Editing a nanobody against the toxin ParE1/3/4

The target was the toxin ParE1/3/4 from Burkholderiales, possibly one domain of it: MAKKPILQRAKALEDIDESLGYYLQNASPRIAHAFIDALEKAYAHIGKHPLSGSLRYAYELNMPDLRTWPLKRFPHLIFYIETAEHIEIWRVLHQQRDIPSWMHSTT

The starting nanobody, numbered sequentially along the chain, was: QVQLQESGGGLVEAGGSLRLSCLGSGLISSFLLMGWFRQAPGKEREFVASITNRGSYTNYADSVKGRFTISRDNAKNTVYLQMSSLKPEDTAVYYCAGPSILSDSVWGQGTQVTVSS

This is the structural model for those sequences.
């Protein structure tokens, strides 16, 4: 119904590959599958409610339309931009390992 | 709607090679995890190999490590399984599946691989 299509950019797919590889190697196939389910649920939400994502990083990265949405039960943030035709997924980053701590500061 | 179609199976002598292909109906380029499974007569379906969307990570069952290689070409919506040094115990129907390696995947119809001694 009112759901905008999701397009995953190459770098986002590389991010996801890294996370899945980590869980397959260091946890279990069940946890890797849960990560995929969390992504799919997050993408469904973003497609229906593209303006709900946080603009927290938009200023620091000089990308005024950049929004983030967190994965449930995983420490990852989805970075996306809405265009007229699509939702573009730019990155899927682990908050503690992939995002510099100075970007998390509240000061 | 995604449909998966395996091909490349056949009869091969022990020590030989085969390359299996899994063609998707244009949507497997979005599948985050794809895999190959096999089922021999009277046995449960078993995991063979898996590959992430960009191919950065692959996993193999211990029984096929060093002999089988999984790869994918997202532009062609195809996943491959290169099988080398084939043994009679590799005889099975081979299935490809996604978007995960668990039971809730889309599955192909399978392709028979028979390895004669």
């Amino acid at each position: 119904m009112a759901k905008k299509p999701i397009l995953q950019r190459a770098k986002a797919l590389e991010d996801i590959d890294e996370s899945l590889g980590y869980y397959l190697q260091n946890a279990s196939p069940r946890i890797a599958h849960a990560f995929i389910d969390a992504l799919e649920k997050a993408y469904a939400h973003i497609g229906k409610h593209p303006l709900s994502g946080s603009l927290r990083y938009a200023y620091e990265l000089n990308m005024p339309d950049l929004r983030t949405w967190p994965l449930k039960r995983f420490p990852h943030l989805i970075f996306y931009i809405e265009t007229a035709e699509h939702i573009e997924i730019w990155r899927v980053l682990h908050q503690q390992r992939d995002i510099p701590s100075w970007m998390h500061s509240t000061t | 709607q995604v449909q998966l179609q395996e091909s490349g199976g056949g009869l091969v002598e022990a020590g030989g090679s085969l390359r299996l292909s899994c063609l998707g109906s244009g949507l497997i380029s979005s599948f985050l995890l794809m895999g190959w499974f096999r089922q021999a007569p009277g046995k449960e379906r078993e995991f063979v190999a898996s590959i992430t969307n960009r191919g950065s990570y692959t996993n193999y069952a211990d029984s096929v490590k060093g002999r089988f290689t999984i790869s994918r070409d997202n532009a062609k919506n195809t996943v491959y399984l290169q099988m080398s040094s084939l043994k009679p115990e590799d005889t099975a129907v081979y299935y490809c599946a996604g978007p995960s390696i668990l039971s809730d995947s889309v599955w192909g119809q399978g392709t028979q691989v028979t390895v004669s001694s």

All structures and binding effects here were computed rather than measured, and they could be mistaken.

Trial 1 made two edits to the starting nanobody, the first reference: G55->K in CDR2 and P99->T in CDR3. G55 had a backbone hydrogen bond to target D17, while P99 only grazed target I36 and E40. The variant was predicted to bind better and became the reference. K55 kept the backbone bond and added a salt bridge to target E18, and T99 packed on target H33 and I36. The binder also gained contacts with target L24 and P29, though its S56 stopped bonding to D17. A lysine suits this acidic patch, but either edit could have supplied the gain.

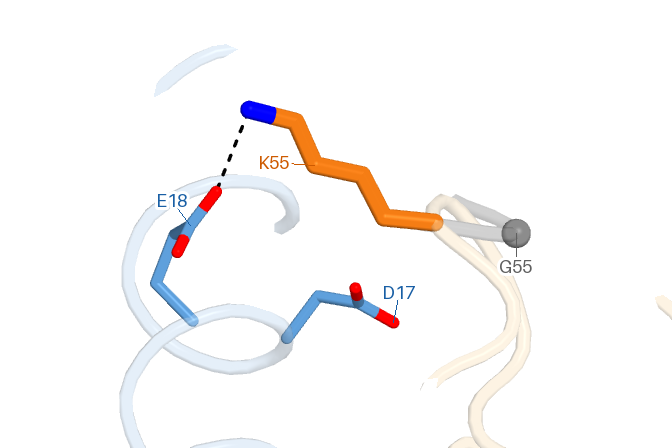
G55->K beside target D17 and E18, with the old side chain gray, the new one orange and the target's residues blue. Dashes in these pictures mark polar contacts in a single prediction; the text counts only contacts that most of the models share.

Trial 2 combined L33->P in CDR1 with K55->I. Binder L33 had packed on target H33 and I36, and K55 had made the salt bridge to E18. The computed effect on binding was severely harmful, and the reference stayed. No reliable bound structure emerged. Proline may have distorted the backbone and isoleucine could not pair with E18, but the two effects could not be separated.

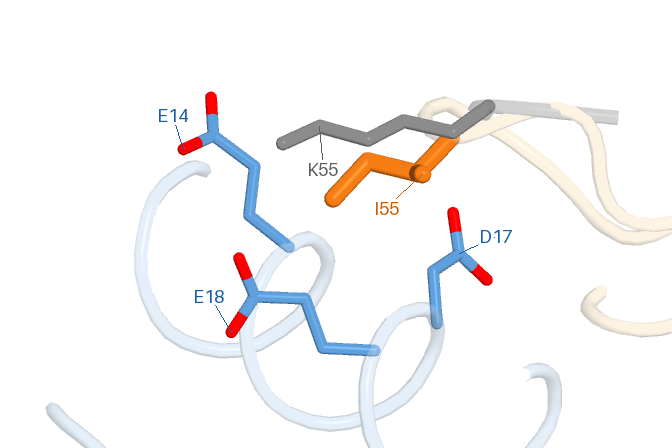
K55->I with target E14, D17 and E18.

Trial 3 tried T58->I in CDR2 and L102->N in CDR3. T58 had brushed target L24 and Q25, and L102 had packed on target Y43. The prediction was greatly impaired binding, so both edits were dropped. I58 found no lasting contact, N102 only skimmed target E40, and binder L33 and F47 lost their packing. New polar contacts from CDR2 to target E14 and D17 evidently did not compensate. Losing the hydrophobic partner for Y43 may have contributed.

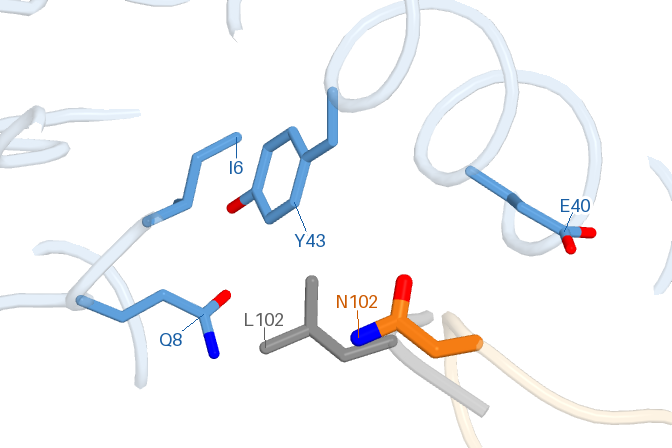
L102->N with target I6, Q8, E40 and Y43.

Trial 4 was the single edit R54->I in CDR2. The arginine had lain against target L13, E14 and D17, with a backbone hydrogen bond to D17. Of the reference and the variant, the better predicted binder was the variant, which became the new reference. I54 made the same contacts, so these alone did not explain the gain. Despite the nearby acids, the position apparently needed no positive charge, and a compact hydrophobic side chain may have covered L13 with less loss of flexibility.

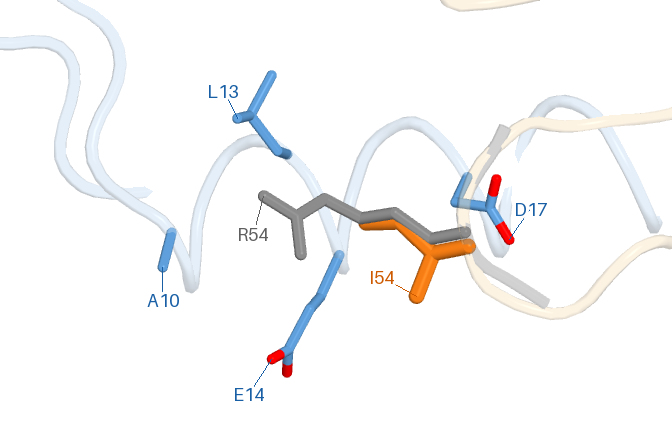
R54->I with target A10, L13, E14 and D17.

Trial 5 paired I101->M with L102->F in CDR3. I101 had packed on target L39, E40 and Y43, while in this reference L102 only lightly touched target I6, Q8 and Y43. The edits made little difference to predicted binding and were not kept. M101 retained the isoleucine's partners, and F102 packed on E40 and Y43 and added a backbone hydrogen bond to E40. Contacts elsewhere were both gained and lost. This patch seemed to accept other hydrophobic side chains without rewarding extra bulk.

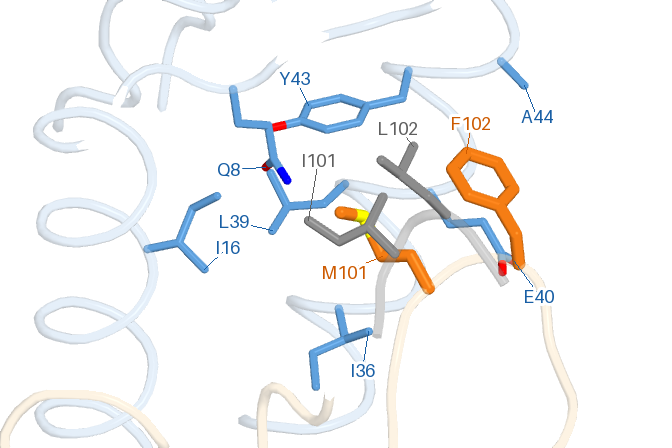
I101->M and L102->F with target Q8, I16, I36, L39, E40, Y43 and A44.

Trial 6 made L32->K in CDR1 and Y57->F in CDR2. Binder L32 had packed on target I16 and I36, and Y57 had lain across target D17, E18 and G21, hydrogen bonding to E18. This variant was expected to bind far worse and was set aside. K32 made only glancing contacts, while F57 kept the ring's packing but lost the hydrogen bond. Both a charge facing a hydrophobic surface and the missing hydroxyl were plausible costs.

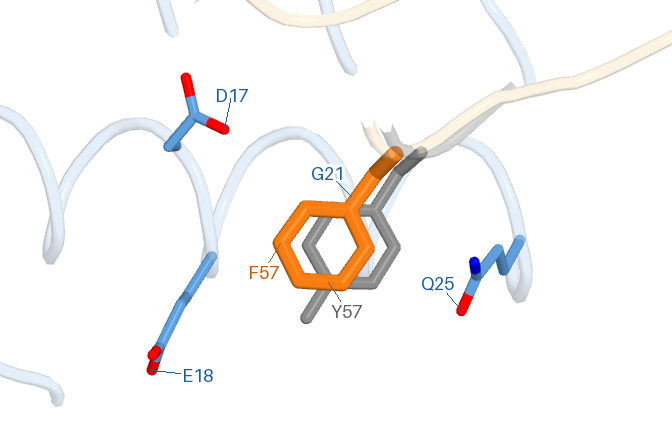
Y57->F with target D17, E18, G21 and Q25.

Trial 7 tested T52->H alone, in CDR2. The threonine had hydrogen bonded to target D17 and packed on target L20. The edit hurt modelled binding badly and was discarded. The nanobody could no longer be placed on the target with confidence. Threonine offers a hydroxyl and a methyl group in very little space, and an imidazole ring was probably too large to do both jobs there.

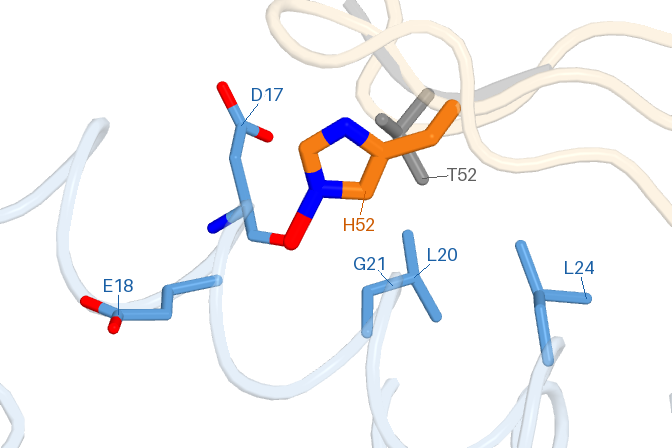
T52->H with target D17, E18, L20, G21 and L24.

Trial 8 combined K55->G with S103->T in CDR3. K55 had engaged target D17 and E18, whereas S103 had no persistent contact. The calculation gave much weaker binding, leaving the reference unchanged. Again there was no trustworthy bound structure. Loss of the E18 salt bridge was the obvious suspect, but the starting nanobody had docked with glycine here, so the other edit or the changed background may also have mattered.

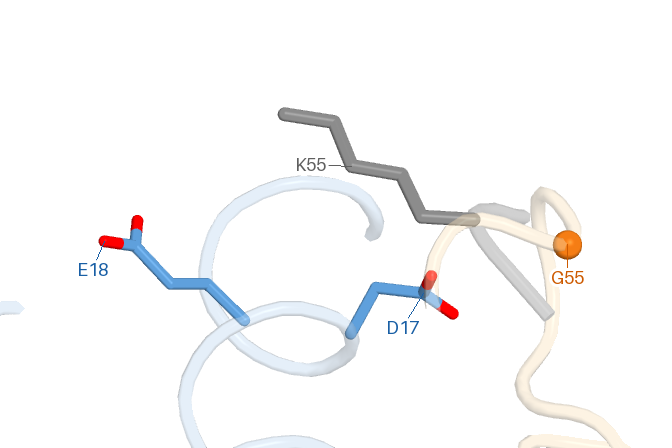
K55->G with target D17 and E18.

Trial 9 introduced L32->W and I101->D. Binder L32 had rested on target I16 and I36, and I101 on target L39, E40 and Y43. Between reference and variant, the prediction favored the reference by a wide margin. W32 hydrogen bonded to target Q8 and spread over I16, I36, L39 and Y43, but D101 lost the isoleucine's packing and merely brushed Q8. Aspartate likely suited neither the hydrophobic patch nor the neighboring E40, and the tryptophan may have crowded CDR3 as well.

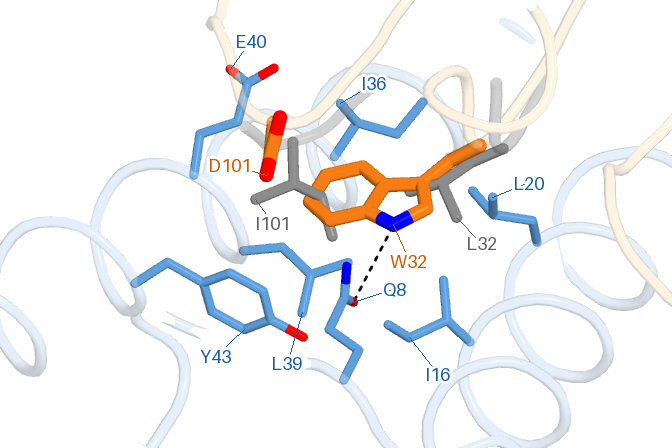
L32->W and I101->D with target Q8, I16, L20, I36, L39, E40 and Y43.

Trial 10 changed only L32->F, replacing the leucine that packed on target I16 and I36. The edit was predicted to impair binding, so leucine stayed. F32 reached target Q8, L13, I16 and L20 but left I36. Touching more residues was no advantage, which suggested that the site preferred the size and shape of leucine to an aromatic ring.

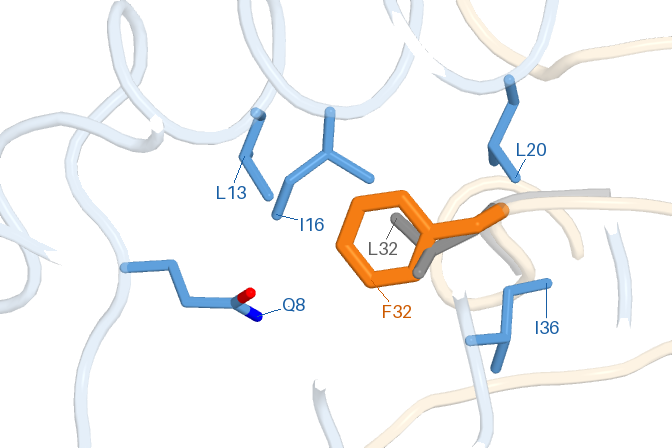
L32->F with target Q8, L13, I16, L20 and I36.

Trial 11 made T99->N and I101->P in CDR3. T99 had packed on target H33 and I36, and I101 on target L39, E40 and Y43. The variant bound better in the prediction and took over as the reference. N99 hydrogen bonded to H33 while staying against I36, and P101 kept the isoleucine's partners, although binder L32 lost its packing on I36. The new bond could have helped, as could a proline stiffening the loop in its bound shape; neither edit was tested alone.

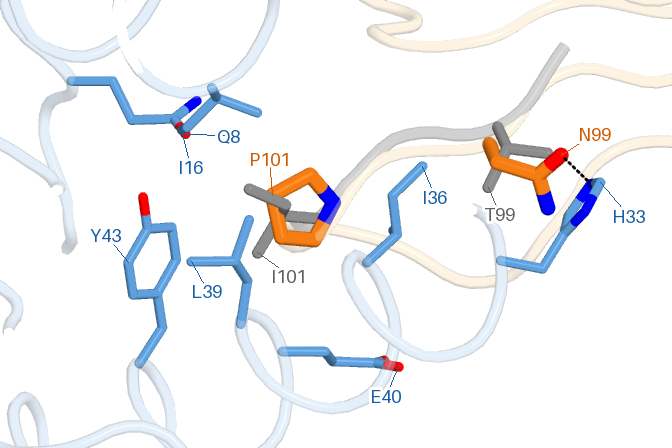
T99->N and I101->P with target Q8, I16, H33, I36, L39, E40 and Y43.

Trial 12 was Y57->L by itself. The tyrosine had covered target D17, E18 and G21 and hydrogen bonded to E18. Predicted binding suffered greatly, and the edit was not kept. L57 packed only on G21, and the binder also lost the K55 salt bridge, the I54 contact with target E14 and the N59 contact with target P29. A glycine leaves a flat spot on a helix, and the tyrosine probably filled it while helping to position the rest of CDR2.

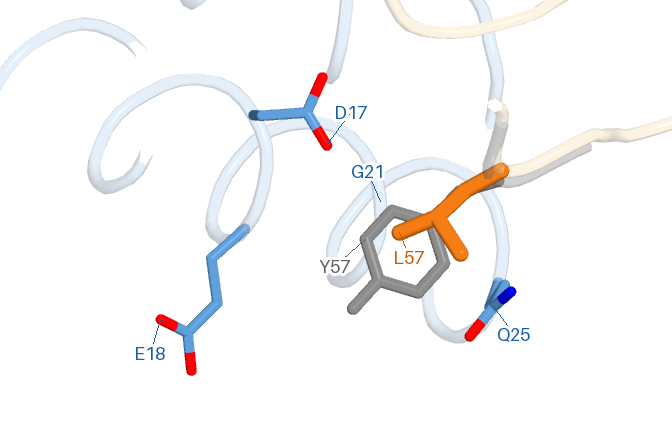
Y57->L with target D17, E18, G21 and Q25.

Trial 13 paired N59->L in CDR2 with S100->V in CDR3. N59 had hydrogen bonded to the backbone of target L24 and packed on L24 and P29, while S100 had just grazed target I36. The computed result was sharply impaired binding, and the reference held. L59 kept the packing but could not make the hydrogen bond, V100 remained marginal, and binder P101 lost its packing on target E40. The missing bond was a likely cost, though valine may also have disturbed CDR3.

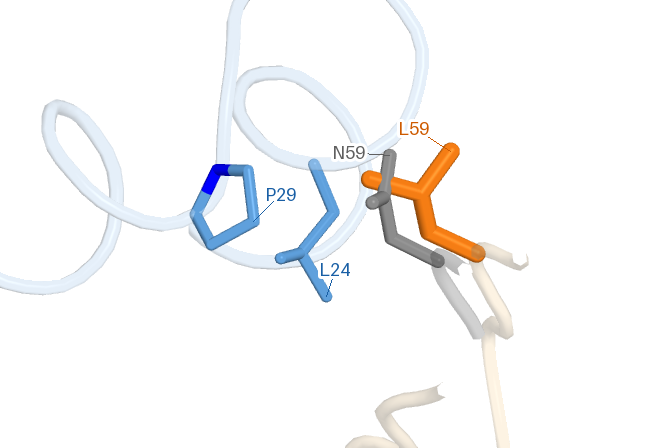
N59->L with target L24 and P29.

Trial 14 tried L33->V and, in CDR2, S50->G. Binder L33 had packed on target H33 and I36, and S50 had scarcely reached target L24. Neither variant nor reference was clearly the better predicted binder, so the reference remained. V33 held I36 but not H33, and G50 stayed at the margin. Elsewhere the binder traded contacts with target I16 and P29 for others with L20 and Q25. A smaller aliphatic residue seemed tolerable at position 33, at least alongside G50.

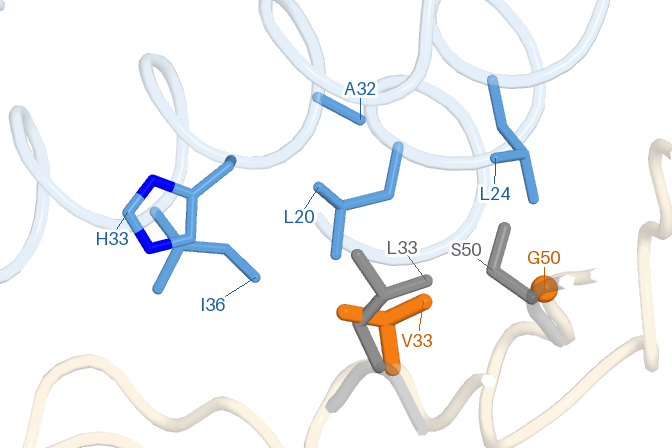
L33->V and S50->G with target L20, L24, A32, H33 and I36.

Trial 15 made I54->N and S56->K in CDR2. I54 had packed on target L13, E14 and D17, its backbone bonding to D17, which S56 only brushed. The edits were predicted to weaken binding greatly and were dropped. K56 formed a salt bridge with target E18, but N54 retained only packing on D17, and binder T52 and N53 lost their hydrogen bonds to it too. The added charge pair apparently could not make up for unseating the loop from D17.

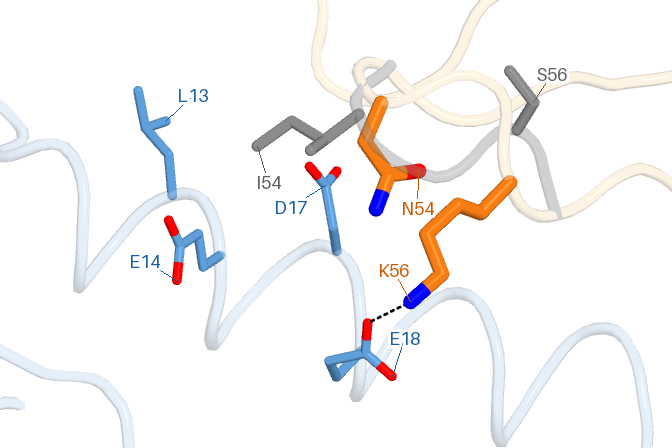
I54->N and S56->K with target L13, E14, D17 and E18.

Trial 16 combined Y57->G with P101->L. Y57 had lain on target D17, E18 and G21, bonding to E18, and P101 had packed on target L39, E40 and Y43. The variant was modelled as a far poorer binder and was not carried forward. G57 only skimmed target L24 and Q25. L101 kept the proline's partners and added target I36, while binder L102 left Y43. Removing the tyrosine was the likelier cause, given trial 12, although leucine may also have reshaped CDR3.

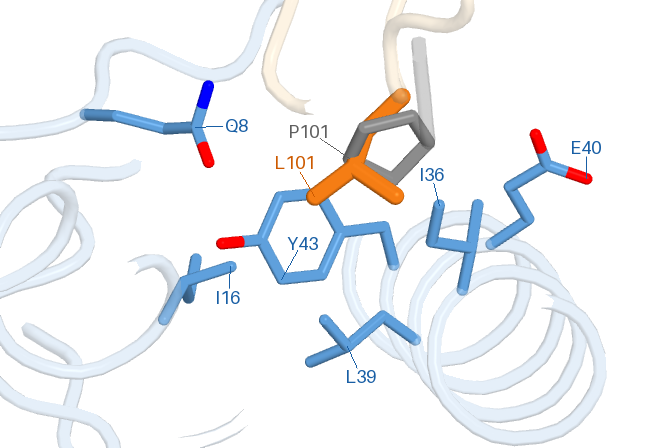
P101->L with target Q8, I16, I36, L39, E40 and Y43.

The best design was the one from trial 11, differing from the start by R54->I, G55->K, P99->N and I101->P. It was predicted to bind far better than the starting nanobody, with a confidently modelled interface. Its sequence was: QVQLQESGGGLVEAGGSLRLSCLGSGLISSFLLMGWFRQAPGKEREFVASITNIKSYTNYADSVKGRFTISRDNAKNTVYLQMSSLKPEDTAVYYCAGNSPLSDSVWGQGTQVTVSS

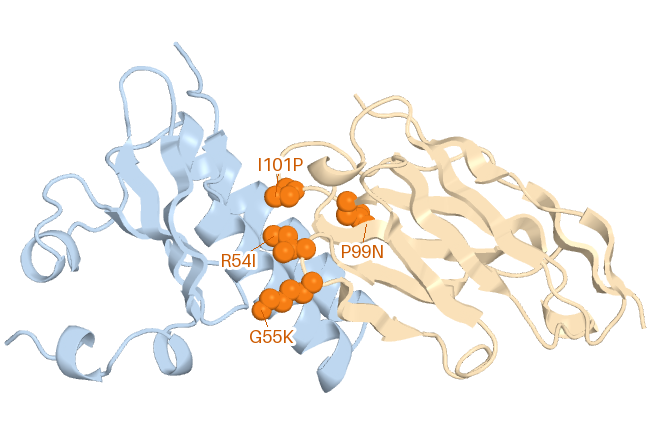
The whole final complex, with the target pale blue, the binder pale orange and the side chains that differ from the start as orange spheres.

For this target, the predictions favored a CDR2 seated closely on the helix carrying D17 and E18. Target D17 took hydrogen bonds from a small threonine at binder position 52 and from the backbone of 53 to 55. Around that core, the preferred residues were a compact hydrophobe at 54, over target L13, and a lysine at 55 and a tyrosine at 57, both engaging target E18. An asparagine at 59 bonded to the backbone of target L24, and framework F47 covered target P29.

Across the rest of the site, the predictions favored modest aliphatic residues at binder positions 32 and 33, facing target I16 and I36, and a hydrogen bond partner at 99 for target H33. Nonpolar residues suited 101 and 102 near target L39 and Y43, with proline at 101 in the best design. Binder D104 remained near the like charge of target E40, and no trial addressed it. The predictions argued most directly against histidine at 52, loss of the tyrosine at 57 and an aromatic ring at 32. From paired edits only, they also argued against proline at 33, giving up K55 or N59, and putting short polar or charged side chains in place of the hydrophobic ones at 32, 54, 101 and 102.